The target is a TRIM71-like E3 ubiquitin-protein ligase from Valvatida, an order of sea stars, and the sequence here may be a single domain of it. The site combines strands and loops from both ends of the chain.

Target sequence: MERWARGIAATRTGNRLVVVAENASRVKVFDKDNTLAFQFPTVPPSEVSKTAVDLWSVAVKTDGTIVVGDVQRMVLTEHSPTDGELRSTVPVKIEPRYVAVDSNDRVVISDCEQQLVGVVSANGDTLFTIKPTIDGEVVRYCTGVCADSAGIYVAMHNDDDDTGHIHHYDPQGGFLHCIAEGLHYPQGITFVADGQLAVADFNSVKIYDFI

Starting design, a 66-residue minibinder: GPRIRLQVRMMVEAPRPVTLEEFEEAREMFFRRVVAAVRAGRSTRELEFEFEASSGRRLRVRYEEV

Modelled complex:
């Protein structure tokens, strides 16, 4: 279960996709025709092959800065959208397995290990947390996240087939409602167009249309 | 309530069962291709593809719209 998710985020320009693949030590950026545009490591050039990383997640800030979650070092790294040059390394206290950036450039982190979603500042300080529940019980796994001006969307599931949910929380972390249920181990979620949400579960992609 | 506009399910074809790592590689490419197609307004009916997995095996990914 822990290795289903992919980090995927759209760039602000060029209609590119930034992808963190499983077992990858590099981030890949693909053009709209699915060709590799460039790729980059998340450590300084002098540390490549010397410093261990465990890249899980990616998101893009409003200015195009690429944010990458590294579970080995417990950091968010920030990179140039044009060539991936490392700009900063920000320590975090919650495990960045899934990340998103909201409309105010706060970073939303889903930490499956602690079974919570945290919203962190630019400094990596945790501003608040959400503990997702299904039927009043804290979920076994919280996974993919995305965010817009309407709030935070979180994928979650337990150990049973077809019991996964997507919940919507307001920008302050208040629960609003369940958007979707019956998902098969939902992992990745991202916006695709016009308020549409793509959800990757075990062996499918589902596109949800939200008015 | 939310409505599913589109559902695409993948299947990986190989002479022998794929490993978990091979399946995950296929799924990543499939997910990326679906997202790219939807963002571009292109059909998801043309997502069938082949690739060489990190294992060295050549795999074919089929799909069906549900």
């Amino acid at each position: 279960m822990e290795r289903w998710a992919r980090g995927i985020a759209a760039t602000r320009t060029g209609n590119r996709l930034v992808v963190v693949a499983e077992n990858a030590s590099r981030v890949k950026v693909f053009d709209k025709d699915n060709t590799l545009a460039f790729q980059f490591p998340t450590v300084p050039p002098s540390e490549v092959s010397k410093t261990a990383v465990d890249l899980w997640s990616v998101a893009v800030k409003t200015d195009g800065t690429i944010v990458v979650g590294d579970v080995q070092r417990m950091v968010l790294t920030e990179h140039s959208p044009t060539d991936g040059e490392l700009r900063s390394t920000v320590p975090v206290k919650i495990e960045p397995r899934y990340v998103a950036v909201d409309s105010n450039d706060r970073v939303v982190i889903s930490d499956c290990e602690q079974q919570l979603v945290g919203v962190v500042s630019a400094n990596g300080d945790t501003l608040f947390t959400i503990k997702p529940t299904i039927d009043g019980e804290v979920v076994r796994y919280c996974t993919g996240v995305c965010a817009d001006s309407a709030g935070i969307y979180v994928a979650m599931h337990n150990d049973d087939d077809d019991t996964g949910h997507i919940h919507h929380y307001d920008p302050q972390g208040g629960f609003l409602h369940c958007i979707a249920e019956g998902l098969h181990y939902p992992q990745g979620i991202t916006f695709v167009a016009d308020g549409q949400l793509a959800v990757a579960d075990f062996n499918s992609v589902k596109i949800y249309d939200f008015i | 309530g939310p409505r599913i506009r589109l559902q695409v399910r993948m299947m990986v074809e190989a002479p022998r069962p794929v490993t978990l790592e091979e399946f995950e590689e296929a799924r990543e490419m499939f997910f990326r291709r679906v997202v790219a197609a939807v963002r571009a307004g292109r059909s998801t009916r043309e997502l069938e593809f082949e690739f060489e997995a990190s294992s060295g095996r050549r795999l074919r990914v089929r799909y069906e719209e549900v």

The binder's first strand pairs with the target's backbone from Asn203 to Asp209, while its helix lies across the target's Ile8, Val192 and Val205. All structures and binding changes here are computed, and none is confirmed by measurement. Each candidate adds substitutions to the running best, initially the starting design, and is compared with it.

The binder's Arg3 makes a backbone hydrogen bond with the target's Asp209, and its Glu24 touches the target's Arg3 and like-charged Glu22. Is R3Q+E24R predicted to hold on as well as before?

Prediction: Yes, about as well, so the running best stays. Gln3 keeps the backbone bond, and Arg24 forms a salt bridge with the target's Glu22. That exposed charges count for little here is one possible reading.

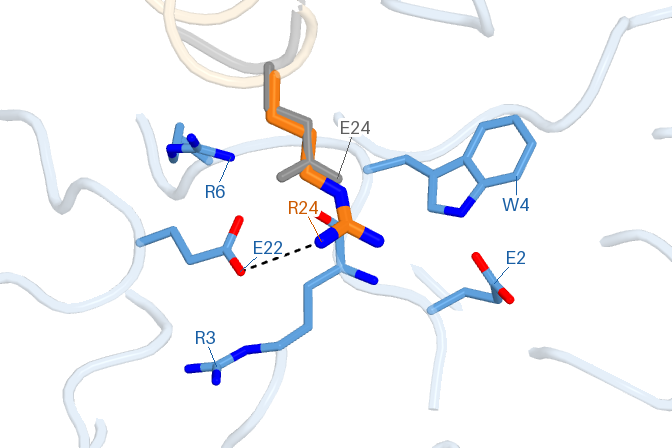
E24R near the target's Arg3 and Glu22, with the old side chain gray, the new one orange and target residues blue. The close-ups each come from a single predicted structure, whose polar contacts are dashed; the discussion ignores those that don't recur across predictions.

In the helix, Arg27 rests on the target's Trp4 and hydrogen-bonds to its Phe202 backbone, while the binder's loop residue Arg42 bonds to the target's Lys32 backbone. Would R27L+R42Q be a predicted gain or loss?

Prediction: A loss. Leu27 still meets the target's Trp4 but has no side-chain donor, and Gln42 finds no lasting partner. The missing hydrogen bonds probably matter.

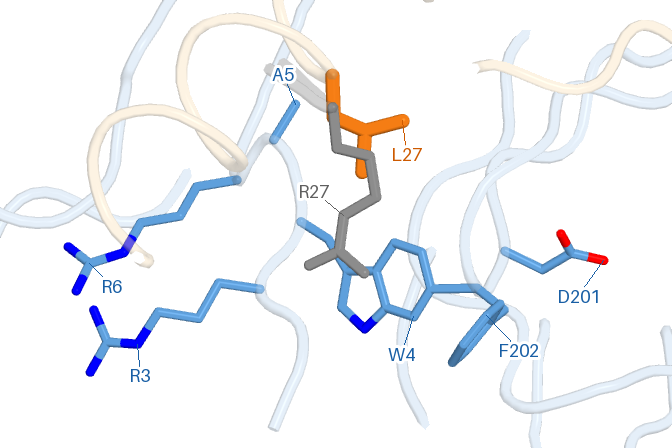
R27L with the target's Trp4 and Phe202.

The helix residues Phe30 and Val34 both lean on the target's Val205, with Phe30 also reaching its Ser204. Does F30W+V34M weaken the predicted hold?

Prediction: Yes, greatly. Both larger side chains keep those partners, but the binder's Arg32 loses the target's Val19 and Asn34, and its Val35 loses the target's Leu17. Extra bulk may be nudging the helix out of place.

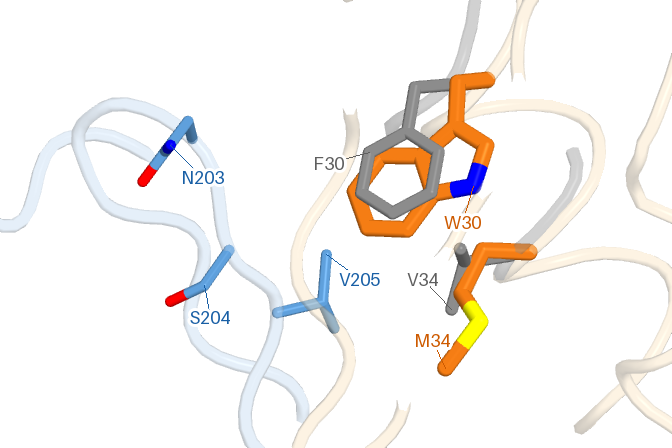
F30W+V34M beside the target's Ser204 and Val205.

The binder's Phe31 sits against the target's Ile8, Ala200 and Val205, and its Arg32 against the target's Val19, Phe30 and Asn34. Does F31M+R32P raise predicted affinity?

Prediction: No, it lowers affinity sharply. Met31 loses the target's Ile8, which becomes Pro32's only partner. Proline lacks the backbone NH that a helix uses, so distortion may compound the loss of the aromatic ring.

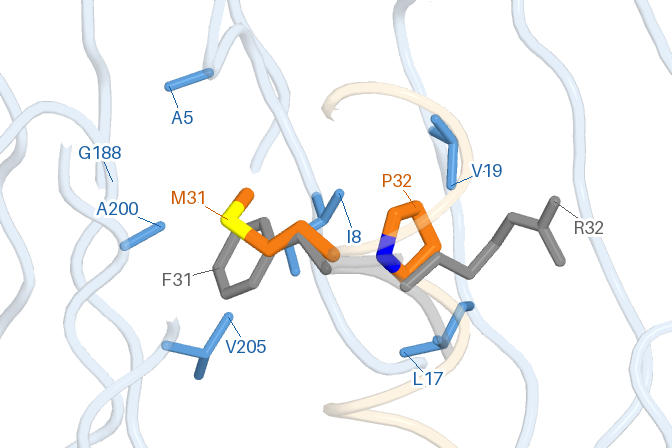
F31M+R32P among the target's Ile8, Val19, Ala200 and Val205.

The binder's Arg33 only grazes the target's Asn34, whereas its Arg39 lies on the target's Ala10 and Val192 and bonds to the Phe191 backbone. What is the expected effect of R33Q+R39A?

Prediction: Unfavourable, as binding suffers. Gln33 gains a hydrogen bond to the target's Asn34, but Ala39 scarcely reaches its Val192. Losing arginine's length and backbone bond plausibly outweighs the gain.

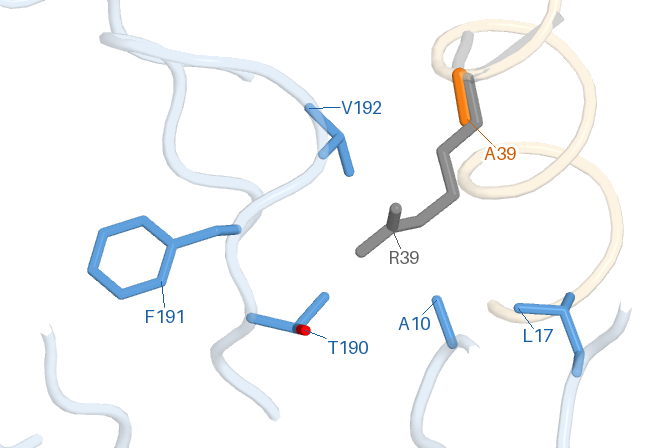
R39A near the target's Ala10, Phe191 and Val192.

The binder's Phe30 and Phe31 share the target's Val205, with Phe31 also covering its Ile8 and Ala200. Is F30M+F31R modelled to hold on as well as before?

Prediction: No, far less well. No reliable bound arrangement emerges, so new contacts cannot be read. Placing arginine's charge on a hydrophobic patch is a likely cause, though Met30 may contribute.

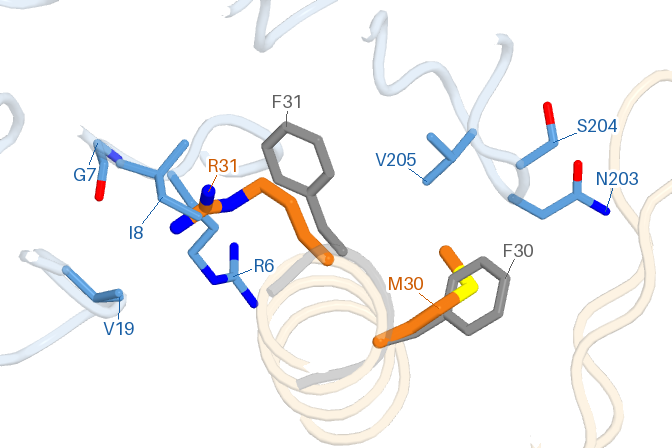
F30M+F31R laid onto the earlier design's pose, near the target's Ile8 and Val205.

On the binder's strand, Val8 pairs with the target's Val205 backbone, while Arg39 in the helix meets the target's Ala10, Phe191 and Val192. Would V8Y+R39H be a gain or a loss for computed binding?

Prediction: A loss. Tyr8 preserves the pairing, and His39 trades arginine's partners for contact and a backbone bond with the target's Gly14. As with alanine, the shorter side chain may be a poor replacement.

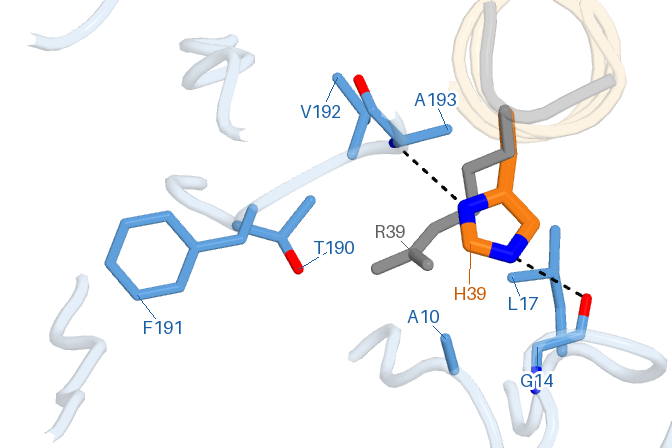
R39H with the target's Ala10, Gly14, Phe191 and Val192.

The binder's Arg5 pairs with the target's Ile207 backbone and touches its Asp209, and the binder's Met10 pairs with the target's Asn203. Does R5Q+M10F loosen the modelled hold?

Prediction: Yes, the hold is reduced. Every one of these contacts survives and Phe10 adds packing on the target's Asn203, so contacts alone offer no explanation. Removing a positive charge beside the target's aspartate is one possibility.

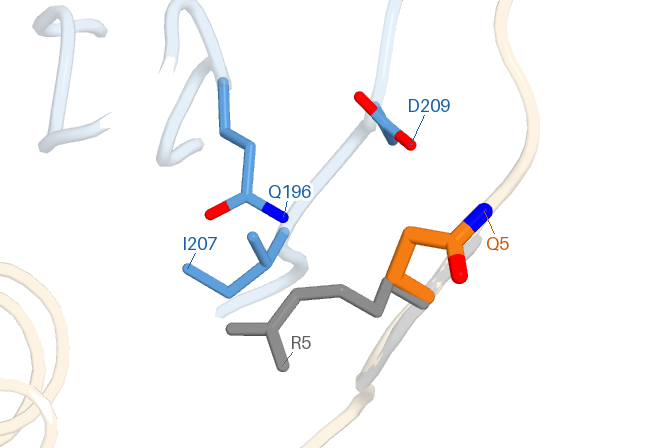
R5Q beside the target's Ile207 and Asp209.

Flanking much of that strand, the binder's Pro2 touches the target's Ile179 and its Met10 bonds to the target's Asn203 backbone. Is P2W+M10E an affinity-raising change in the model?

Prediction: No, affinity falls steeply. The binder cannot be placed with any certainty. A bulky ring or a new charge could unsettle the strand, but their effects cannot be separated.

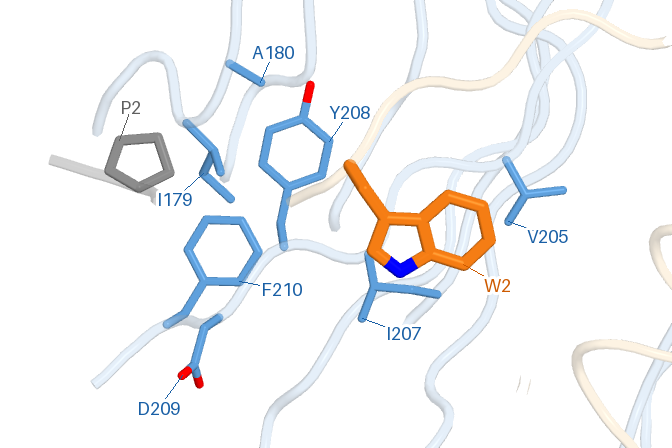
P2W laid onto the earlier design's pose, near the target's Ile179 and Tyr208.

The binder's Arg27 engages the target's Trp4 and Phe202, and its Glu28 touches the target's Val19. How is R27Y+E28W expected to affect binding?

Prediction: Unfavourably. Tyr27 bonds to the backbone of the target's Asp201 and Ser204, and Trp28 spreads over the target's Ala5 to Gly7 and Val19 to Ala21. The wider contact does not explain the decline, though the rings may fit awkwardly.

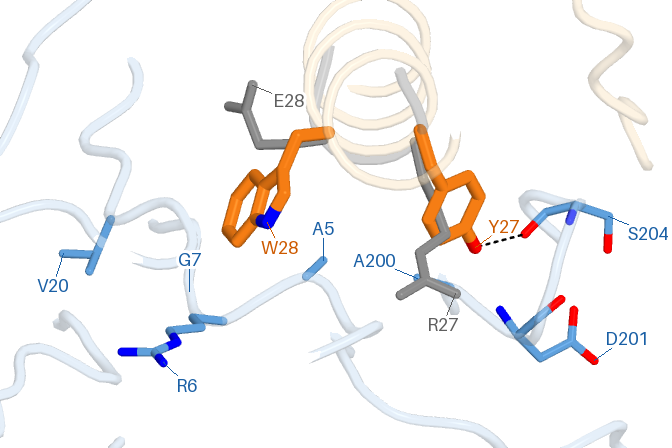
R27Y+E28W among the target's Arg6, Val20, Asp201 and Ser204.

Early in the helix, Phe23 rests on the target's Phe202, and the binder's Glu25 has no regular target partner. Is F23W+E25Q predicted to keep the same hold?

Prediction: Yes, and it holds even better, becoming the running best. Trp23 touches the target's Phe202 and Asn203 and bonds to the Phe202 backbone, while Gln25 meets the target's Trp4. The pose shifts, bringing the binder's Arg27 to the target's Gln187. Tryptophan's ring NH, which phenylalanine lacks, may help, but neither substitution is tested alone.

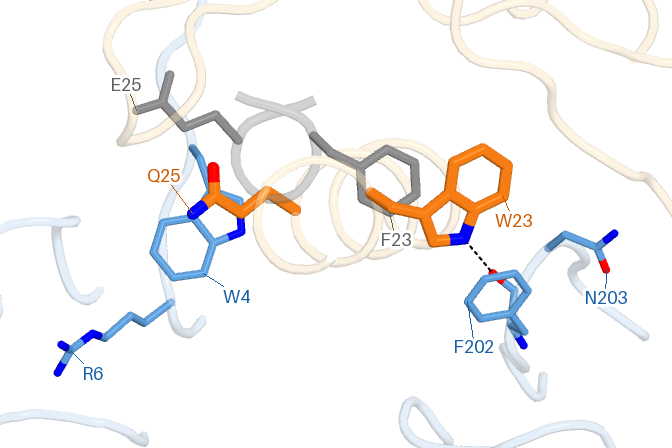
F23W+E25Q with the target's Trp4, Phe202 and Asn203.

In this design, the binder's Arg9 touches the target's Ser204, and its Phe30 touches the target's Val205. Would R9M+F30L be a predicted gain or loss?

Prediction: A gain, and both substitutions join Trp23 and Gln25 in the running best. Met9 and Leu30 keep the same partners, while the binder's Glu28 gains the target's Arg6 and Gly7, and its Met29 gains the target's Ala5. A compact leucine may let the helix settle, or uncharged methionine may suit the strand better.

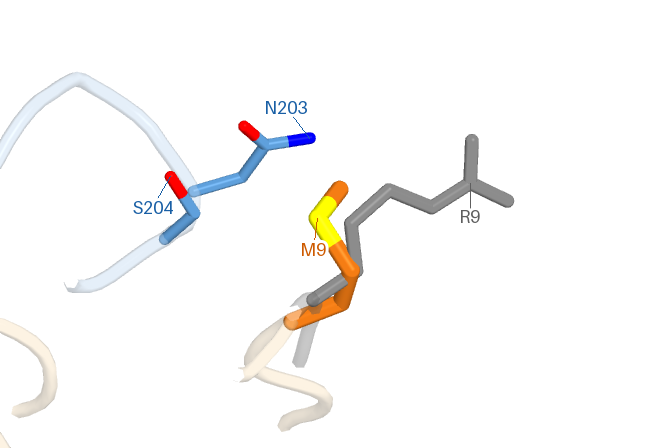
R9M beside the target's Asn203 and Ser204.

The binder's Met29 now lies on the target's Glu2, Trp4 and Ala5, while its Arg32 forms a salt bridge with that Glu2 and meets the target's Ile8, Val19, Phe30 and Asn34. Does M29Y+R32P reduce the computed hold?

Prediction: Yes, severely. Tyr29 retains only the target's Glu2, now with a hydrogen bond, and Pro32 only its Ile8. Another large loss with this proline suggests that the helix needs an undisturbed backbone or arginine's reach.

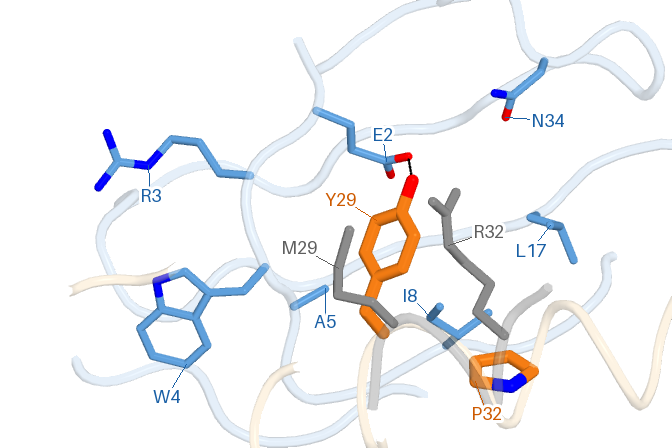
M29Y+R32P near the target's Glu2, Trp4, Ile8 and Asn34.

The binder's Arg5 meets the target's Gln196, Ile207 and Asp209, and its Glu28 touches the target's Arg6 and bonds to the Gly7 backbone. Does R5Q+E28R improve predicted affinity?

Prediction: No, it reduces affinity. Gln5 bonds to the target's Asp209 but leaves its Gln196. Arg28 exchanges the bond to the target's Gly7 for one to its Gln187 and remains beside its Arg6. Both charge changes seem ill suited to these neighbours.

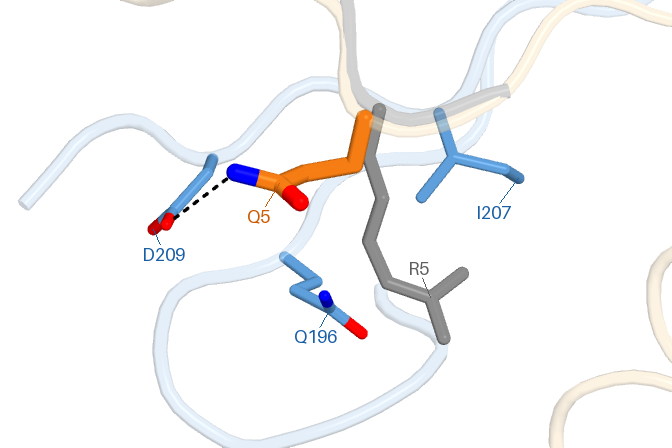
R5Q with the target's Gln196, Ile207 and Asp209.

The binder's Leu6 pairs with and lies against the target's Ile207, and its Met9 touches the target's Ser204. What is the modelled effect of L6I+M9R?

Prediction: Unfavourable, as binding weakens. Ile6 keeps leucine's contacts, while the restored Arg9 only brushes the target's Asn203 and Ser204. This fits a preference for methionine at 9, although isoleucine's branching could also cost something.

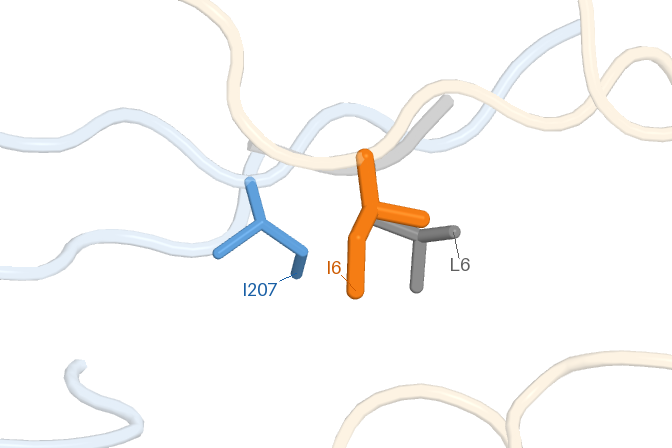
L6I against the target's Ile207.

The binder's Leu6 and Leu30 rest on the target's Ile207 and Val205, respectively. Is L6W+L30Y expected to hold on as well as before?

Prediction: No, much less well. Both rings keep those partners, but the binder's Arg27 leaves the target's Ala200, and its Glu28 leaves the target's Arg6 and Gly7. Crowding is plausible, since tryptophan at 30 also accompanies a large loss.

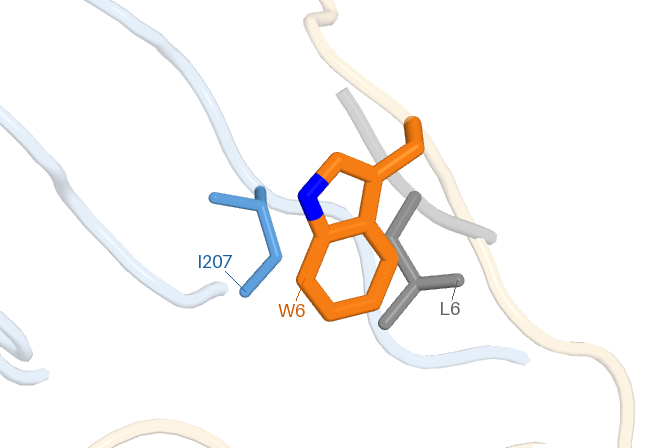
L6W against the target's Ile207.

The binder's Arg5 and Leu6 both pair with the target's Ile207, with Arg5 also touching its Gln196 and Asp209. Would R5K+L6F be a gain or a loss for predicted binding?

Prediction: Neither, so the running best stands. Both keep the pairing, and Lys5 loses the target's Gln196 but stays positive beside its Asp209, which may be what matters. The binder's Glu28 again leaves the target's Arg6 and Gly7, so those contacts seem dispensable.

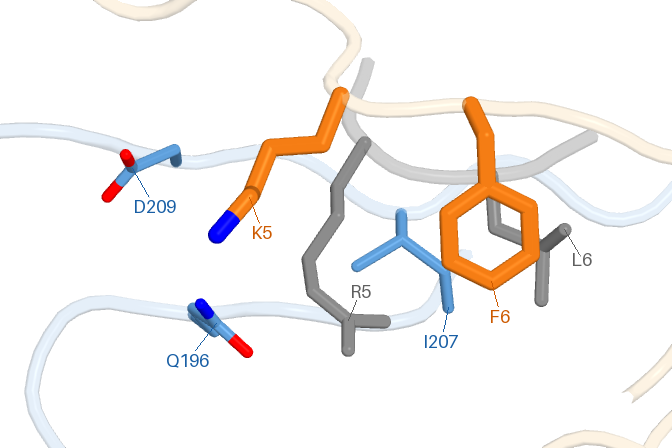
R5K+L6F with the target's Gln196, Ile207 and Asp209.

The overall best carries R9M+F23W+E25Q+F30L. It is predicted to bind far better than the starting design, with a confidently modelled interface.

Final design: GPRIRLQVMMMVEAPRPVTLEEWEQAREMLFRRVVAAVRAGRSTRELEFEFEASSGRRLRVRYEEV

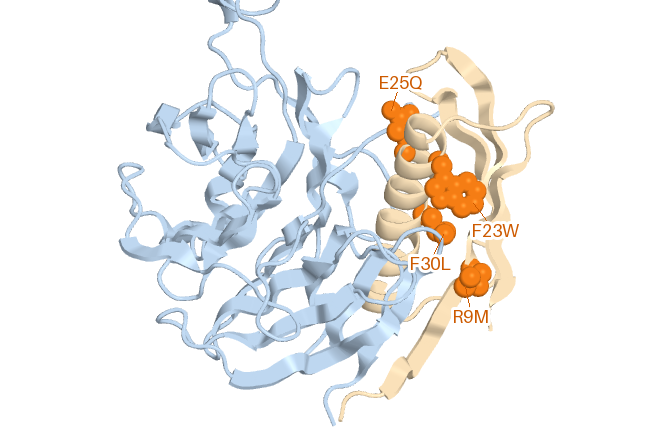
The final complex, with the target pale blue, the binder pale orange and side chains that differ from the start as orange spheres.

What does this target want from a binder? Because the substitutions come in pairs, single-position preferences remain inferences. The predictions favour a strand, binder positions 3 to 10, paired with the target's Asn203 to Asp209. It does best with a positive side chain at 5, leucine or phenylalanine at 6, and methionine at 9.

On the binder's helix, they favour tryptophan at 23 by the target's Phe202, glutamine at 25 by its Trp4, and leucine at 30 on its Val205. Phe31 covers the target's hydrophobic patch around Ile8 and Ala200, with the binder's Val34, Val35 and Val38 extending the nonpolar face. Arginines at 27, 32 and 39 supply reach and polar contacts. The predictions weigh against proline at 32, charge at 31, tryptophan or tyrosine at 30, replacing Glu28 with tryptophan or arginine, and shortening Arg39.